User: The target is the probable chemoreceptor glutamine deamidase CheD from Chloroflexota, and the binder is a 67-residue minibinder.
Target sequence: MRAEQENVVVGLGEIKITKDPQVVLTCLGLGSCIGLAAYDPVTRVAAMAHIVLPADKGTTGHSQSPAKYANTAIPALLQEMKAHGGTLGRIVVKLAGGARMSLAAGLDSIFKIGEQNVAATTEALKAAGIRVAASDTGGEQGRTMKLYTESGQVTVVTAGTKTNEL
Starting binder sequence: MRIKDYVVRIRFYDDPGNGPLVDIIISKRKEDGSEEFLIHVVVDGEDVKTLEEAEKAARRIVEVLER
The structures, and the verdicts on which design is better, come from computation and not from binding experiments. The first design changes Gly17→Ser, in a binder loop. How does it compare with the start?

Advisor: It is predicted to bind better, so Ser17 is carried forward in the working design. Gly17 has only slight contact with the target's Ala55 and Lys57. Ser17 hydrogen-bonds to the target's Asp56 and, through its side chain, to the backbone of Lys57, while also touching Tyr69. The likely reason is that a small hydroxyl gives this polar target loop a partner that glycine, with no side chain, cannot.

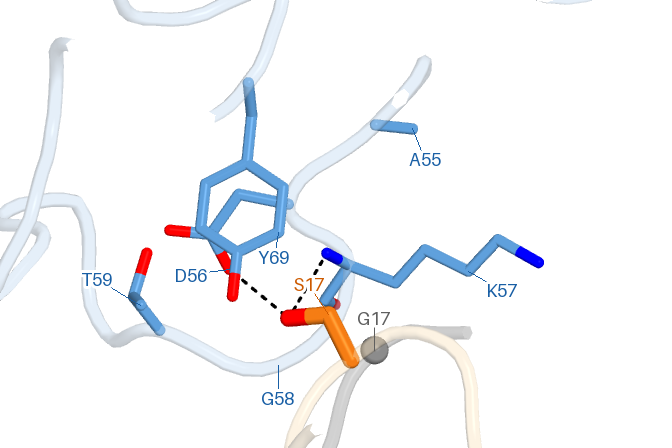
Gly17→Ser, old side chain gray and new one orange, with the target's Ala55, Asp56, Lys57, Gly58, Thr59 and Tyr69 in blue. The close-ups each come from a single predicted structure, whose polar contacts are dashed; only those that persist from model to model count as bonds in the text.

User: Now Asp15→Glu + Val41→Ala + Val64→Glu, on two strands and the helix. What happens?

Advisor: Predicted binding is far weaker, and the working design stays as it was. Glu15 keeps Asp15's contacts with the target's Leu53, Lys68 and Tyr69, so the visible losses are elsewhere. Ala41 gives up most of Val41's packing on the target's Met101 and Phe111, and Glu64 loses Val64's contact with Met101. The binder's Asp44 also loses its salt bridge with the target's Lys112. Lost greasy surface probably contributes, but the three changes cannot be separated.

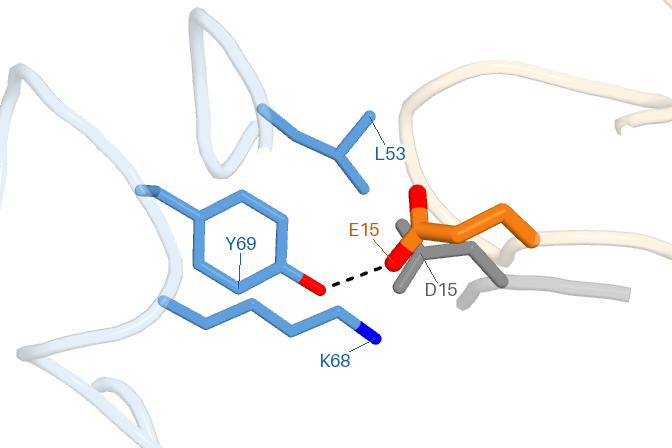
Asp15→Glu beside the target's Leu53, Lys68 and Tyr69.

User: What about Asp15→Leu + Asp44→Leu, both on strands?

Advisor: This pair underperforms the working design in silico by a wide margin, and neither change is kept. In the working design, the binder's Asp15 forms a salt bridge with the target's Lys68, and Asp44 forms one with Lys112. Leucine has no charge to offer either lysine, which may be the problem. The modelled complex is too uncertain to read new contacts from, and the two positions are not tested apart.

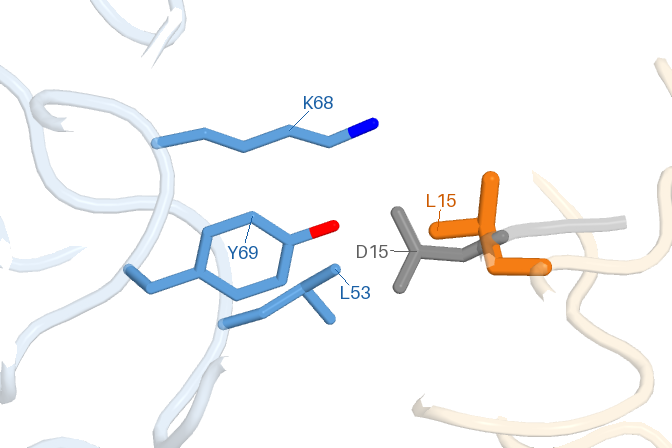
Asp15→Leu beside the target's Leu53, Lys68 and Tyr69.

User: Next is His40→Phe + Asp47→Lys, one on the central strand and one in the loop after it.

Advisor: Predicted affinity is higher, and both changes join the working design. His40 packs on the target's Leu12; Phe40 reaches Leu12, Cys33 and Val52, and its backbone still pairs with Gly29 and Gly31. Lys47 gives up Asp47's salt bridge with the target's Lys112 but touches Ser109 and Ile110. A larger, less polar ring plausibly suits the greasy patch around residue 40, though this design alone cannot divide the credit.

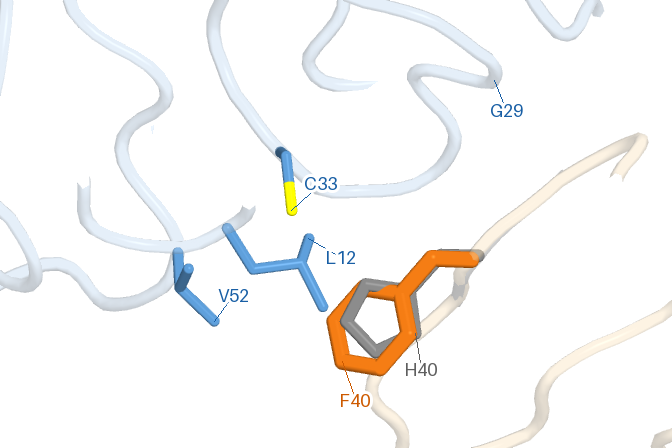
His40→Phe with the target's Leu12, Gly29, Cys33 and Val52.

User: Take Phe37→Lys + Phe40→Leu + Ala57→Val, two on that strand and one on the helix.

Advisor: The combination is expected to reduce affinity greatly, so it is dropped. Lys37 keeps the target's Leu28 but loses Gly29, and Leu40 loses Val52. Val57 actually gains firmer packing on the target's Ile110 and Phe111, so added contact there does not rescue the design. Replacing two aromatic rings, one of them with a charged chain, is a plausible cause, but the changes are tested only together.

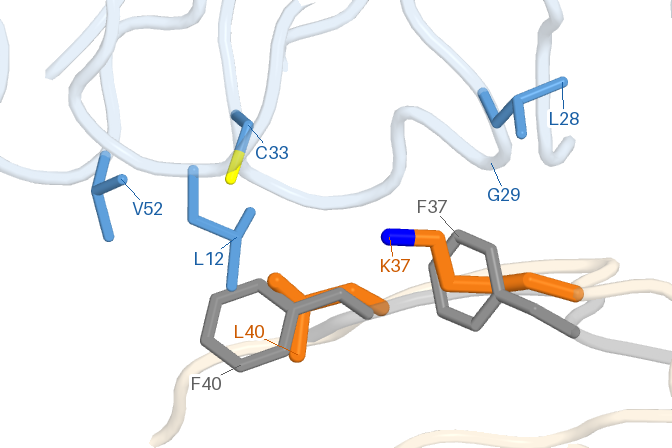
Phe40→Leu and Phe37→Lys near the target's Leu12, Leu28, Gly29, Cys33 and Val52.

User: And Leu38→Val + Val41→Glu + Val42→Asp, three neighbors on the same strand?

Advisor: Much worse predicted binding, and the working design is unchanged. Contacts survive on paper: Glu41 still touches the target's Met101 and Phe111 and adds a side-chain hydrogen bond to the backbone of Ser32, while Asp42 still sits against Ile113. Position 38 has little target contact either way. The probable trouble is the placing of two negative charges against largely greasy surface, though no single change is isolated.

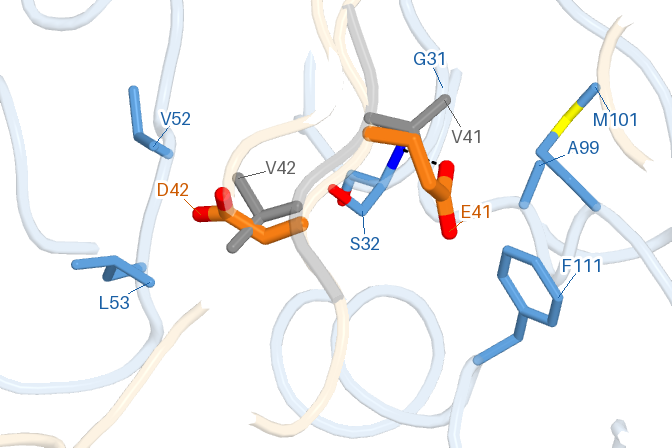
Val41→Glu and Val42→Asp with the target's Gly31, Ser32, Val52, Leu53, Ala99, Met101 and Phe111.

User: Suppose only the central strand changes, with Phe40→Ile.

Advisor: It is predicted to bind worse, and Phe40 stays. Ile40 still packs on the target's Leu12 and keeps the backbone pairing with Gly29 and Gly31, but it loses Cys33 and Val52. Because this is a single change, the drop belongs to position 40. Isoleucine is greasy too, so the smaller size and missing ring are the likelier explanation.

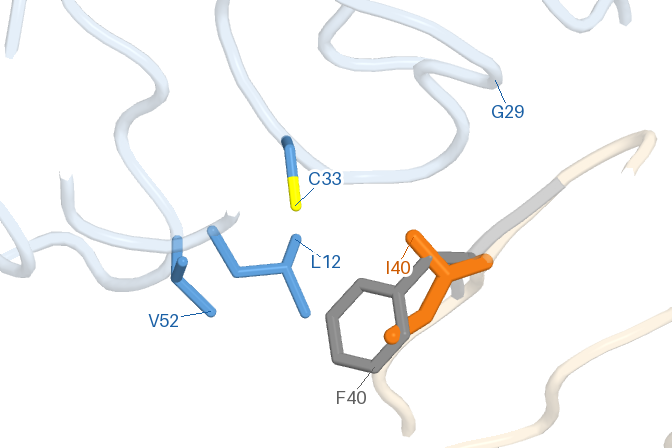
Phe40→Ile with the target's Leu12, Gly29, Cys33 and Val52.

User: Then Ser17→Gly + Phe40→His + Val42→Thr, which puts the starting residues back at 17 and 40.

Advisor: Predicted binding is weaker, so none of the three is adopted. Gly17 loses the hydrogen bonds to the target's Asp56 and Lys57, and His40 loses Cys33 and Val52. Thr42 keeps both its backbone hydrogen bond to Ser32 and its packing on Ile113. The lost contacts at 17 and 40 fit the result, but the share due to Thr42 is unknown.

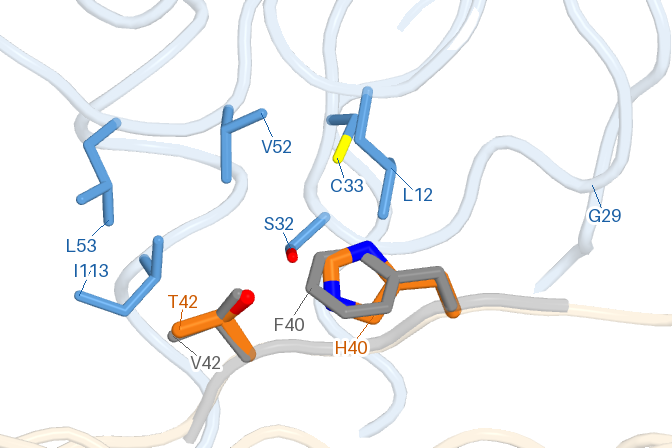
Phe40→His and Val42→Thr with the target's Leu12, Gly29, Ser32, Cys33, Val52, Leu53 and Ile113.

User: Consider Phe37→Leu + Ala57→Ser + Arg60→Ser, the last two on the helix.

Advisor: This one underperforms in silico and is set aside. Leu37 keeps the target's Gly29 but loses Leu28. Ser60 is left with only slight contacts where Arg60 packs on the target's Leu107 and Phe111. Ser57 touches the target as lightly as Ala57 does. Shorter side chains at 37 and 60 probably cover less of the target, but the design does not say which matters more.

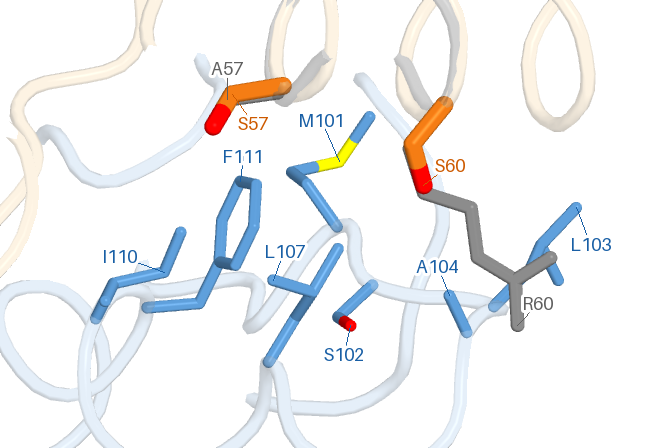
Arg60→Ser and Ala57→Ser near the target's Met101, Ser102, Leu103, Ala104, Leu107, Ile110 and Phe111.

User: Ile25→Tyr changes a strand residue that has no steady contact with the target. Does it matter?

Advisor: Predicted affinity is essentially unchanged, and the working design keeps Ile25. Tyr25 does reach the target's Leu12, a contact that Ile25 lacks. Perhaps Phe40 already covers that leucine well enough; in any case, a new contact is not automatically a predicted gain.

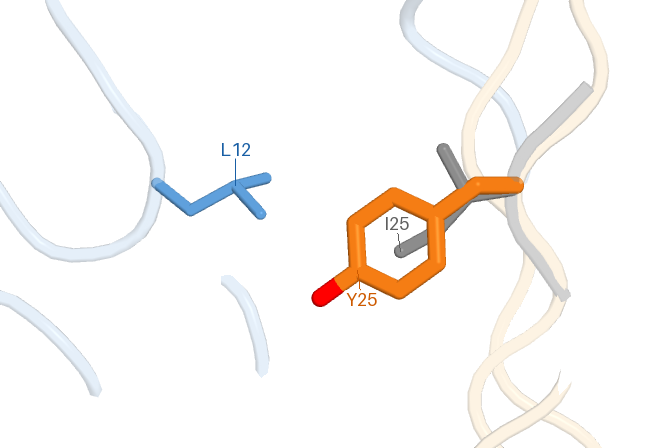
Ile25→Tyr beside the target's Leu12.

User: Back at the central strand, how about Phe40→Asn?

Advisor: It is expected to reduce affinity, so Phe40 remains. Asn40 keeps the backbone pairing with the target's Gly29 and Gly31, yet its side chain loses all the packing on Leu12, Cys33 and Val52. The backbone bonds alone do not hold the prediction up. A small polar amide is probably a poor match for this greasy patch.

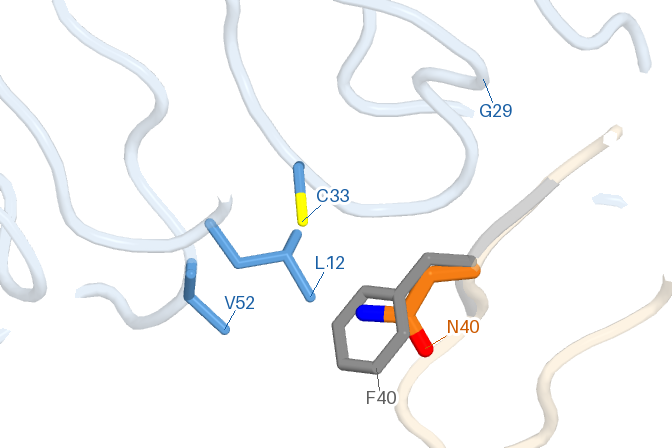
Phe40→Asn with the target's Leu12, Gly29, Cys33 and Val52.

User: Val48→Ile + Leu65→Lys pairs a loop residue with one near the end of the helix.

Advisor: Weaker predicted binding again, and neither change is kept. Ile48 packs on the target's Ile110 just as Val48 does, and position 65 only grazes Ala159 in both versions. The one listed loss is indirect: the binder's Val64 no longer packs on Met101. Those contacts do not clearly explain the drop or assign it to either change.

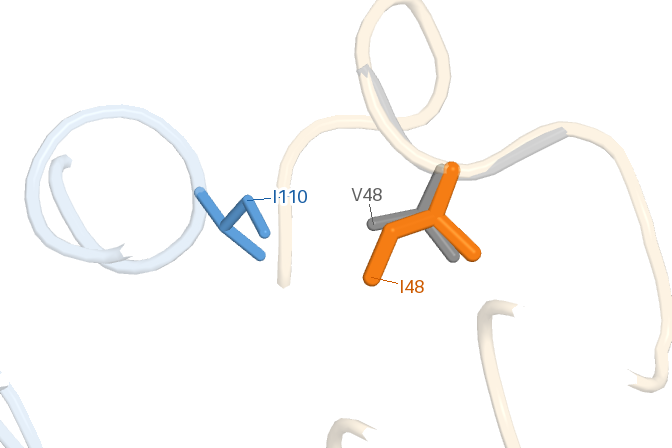
Val48→Ile beside the target's Ile110.

User: What does Lys47→Arg + Val48→Arg + Arg60→Ile do, with two changes in the loop and one on the helix?

Advisor: The trio is predicted to bind worse, leaving the working design in place. Arg47 and Arg48 both lose steady contact with the target, including the packing on Ile110. Ile60 still packs on Leu107 and Phe111, as Arg60 does. Two bulky charged side chains may sit poorly against Ile110, with Lys112 close by, but the effects are not separated.

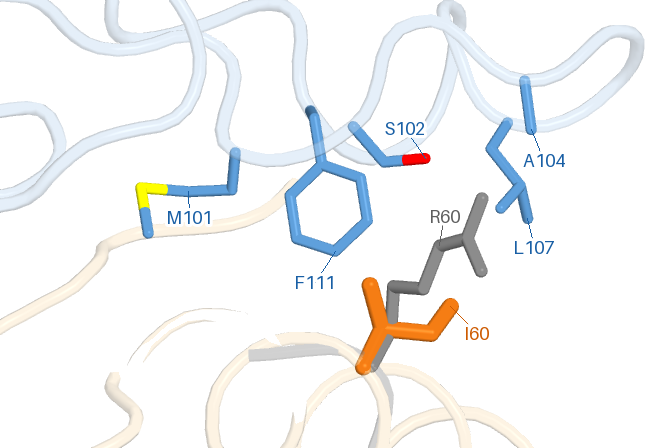
Arg60→Ile near the target's Met101, Ser102, Ala104, Leu107 and Phe111.

User: Val42→Phe is a single change to a larger side chain on the central strand. Is it better or worse?

Advisor: Far worse by prediction, so Val42 stays. Phe42 keeps the backbone hydrogen bond to the target's Ser32 and the packing on Ile113, and even adds Val52 and Leu53. However, the binder's Phe40 loses its own contact with Val52. The ring may simply be too large here, crowding its neighbor.

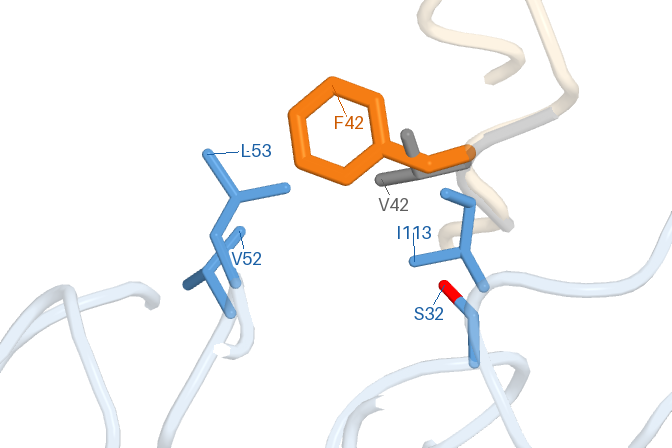
Val42→Phe with the target's Ser32, Val52, Leu53 and Ile113.

User: Now Arg2→Glu + Ile39→Thr + Arg60→His, spread over two strands and the helix.

Advisor: This set outperforms in silico, and all three changes enter the working design. Thr39 gives up packing on the target's Gly31 but hydrogen-bonds through its side chain to the backbone of Gly29, and still touches Met101. His60 keeps Arg60's packing on Leu107 and Phe111, while the binder's Val64 gains Ser102 and Gln141. Position 2 has no steady target contact. Thr39's new bond is one plausible contributor, but the gain belongs to the set.

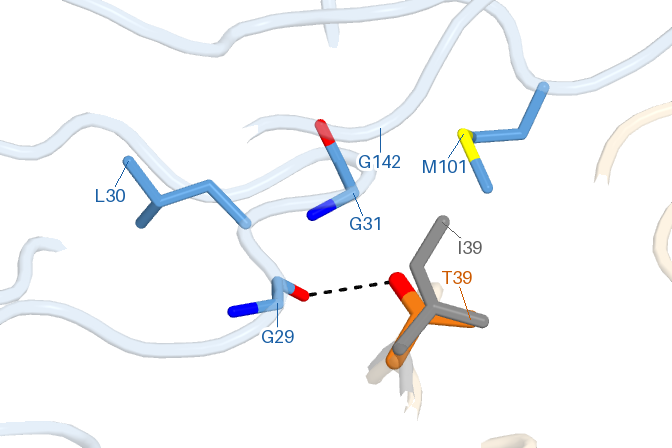
Ile39→Thr with the target's Gly29, Leu30, Gly31, Met101 and Gly142.

User: Phe37→Trp + Val42→Pro comes next, with both on the central strand.

Advisor: Predicted affinity is much lower, and both are rejected. Trp37 keeps Phe37's contacts with the target's Leu28 and Gly29. Pro42 still packs on Ile113 but loses the backbone hydrogen bond to Ser32. Proline lacks the backbone N–H of other residues and fits strands poorly, so it is the likelier culprit, though Trp37 is not cleared.

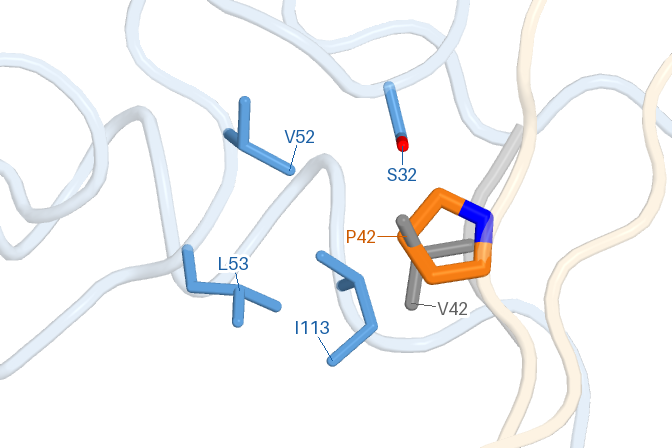
Val42→Pro with the target's Ser32, Val52, Leu53 and Ile113.

User: And Phe40→Gly, which removes that side chain altogether?

Advisor: A large predicted loss, and Phe40 is retained. Gly40 gains backbone pairing with the target's Ser32 but has nothing to pack on Leu12, Cys33 or Val52. The effects spread: the binder's Thr39 loses Met101, and Asp44 loses its salt bridge with Lys112. The missing ring probably leaves a gap and loosens the strand's placement.

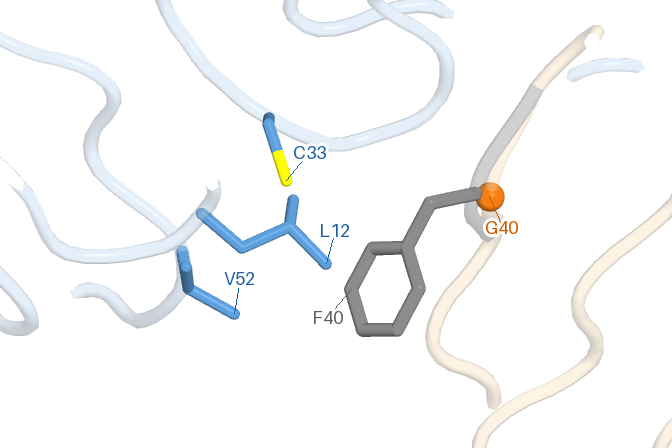
Phe40→Gly with the target's Leu12, Cys33 and Val52.

User: How does Leu21→Gln, on the neighboring strand, fare?

Advisor: It is predicted to bind worse, so Leu21 stays. Gln21 still packs on the target's Leu53, so the contact survives while its character changes. A polar amide is probably a poorer companion for leucine than another leucine. Nearby, the binder's Asn18 shifts from Pro54 to Leu53, and Phe37 loses Gly29.

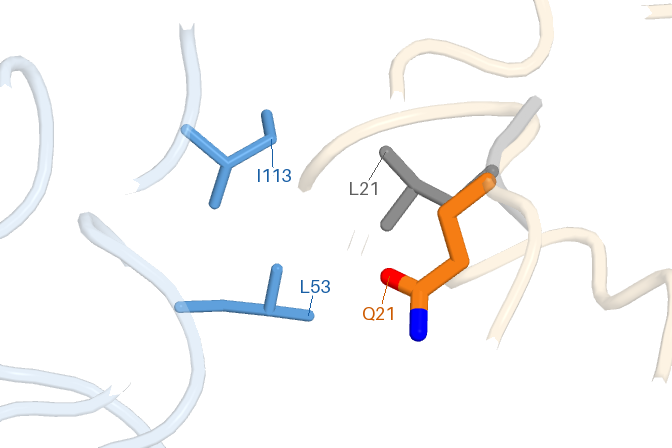
Leu21→Gln near the target's Leu53 and Ile113.

User: Which design is best overall, and what does this target want from a binder?

Advisor: The best is the working design that gained Arg2→Glu + Ile39→Thr + Arg60→His, on top of Gly17→Ser and His40→Phe + Asp47→Lys. Its predicted binding is far stronger than the start's.
Final binder sequence: MEIKDYVVRIRFYDDPSNGPLVDIIISKRKEDGSEEFLTFVVVDGEKVKTLEEAEKAARHIVEVLER

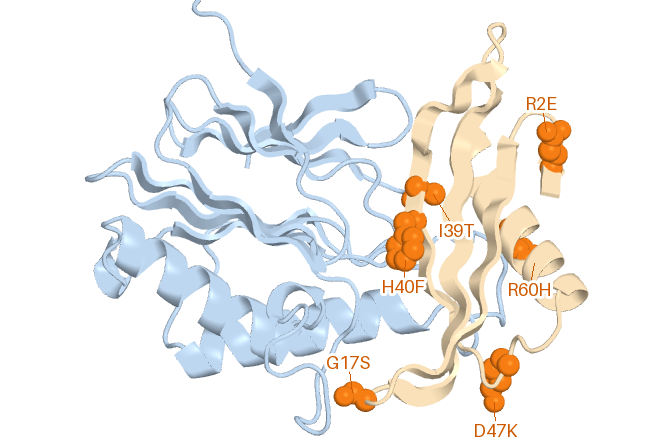
The whole final complex, with the target pale blue, the binder pale orange and the side chains that differ from the start shown as orange spheres.

The predictions favor a greasy central strand framed by polar and charged contacts. Position 40 is the clearest lesson: phenylalanine covers the target's Leu12, Cys33 and Val52, and isoleucine, asparagine and glycine each do worse as single changes. Position 42 favors valine, since phenylalanine alone is far worse; proline, aspartate and threonine also sit in losing designs, but only in company. Leucine suits position 21, against Leu53.

Valine at 41, facing Met101 and Phe111, and phenylalanine at 37, near Leu28, look worth keeping, although their replacements are tested only in combinations. The same doubt covers valine at 48, beside Ile110.

Around the edge, serine at 17 is favored on its own evidence, bonding to Asp56 and Lys57. Aspartates at 15 and 44 offer charge partners for Lys68 and Lys112, and losing both together goes badly. Thr39, Lys47 and His60 belong to winning sets, so their separate worth is open.

What the predictions advise against is shrinking the ring at 40, enlarging 42, or putting acids on the greasy stretch at 41 and 42. Nor is counting contacts enough: Tyr25 adds one without a predicted gain, and Phe42 adds two in a much worse design.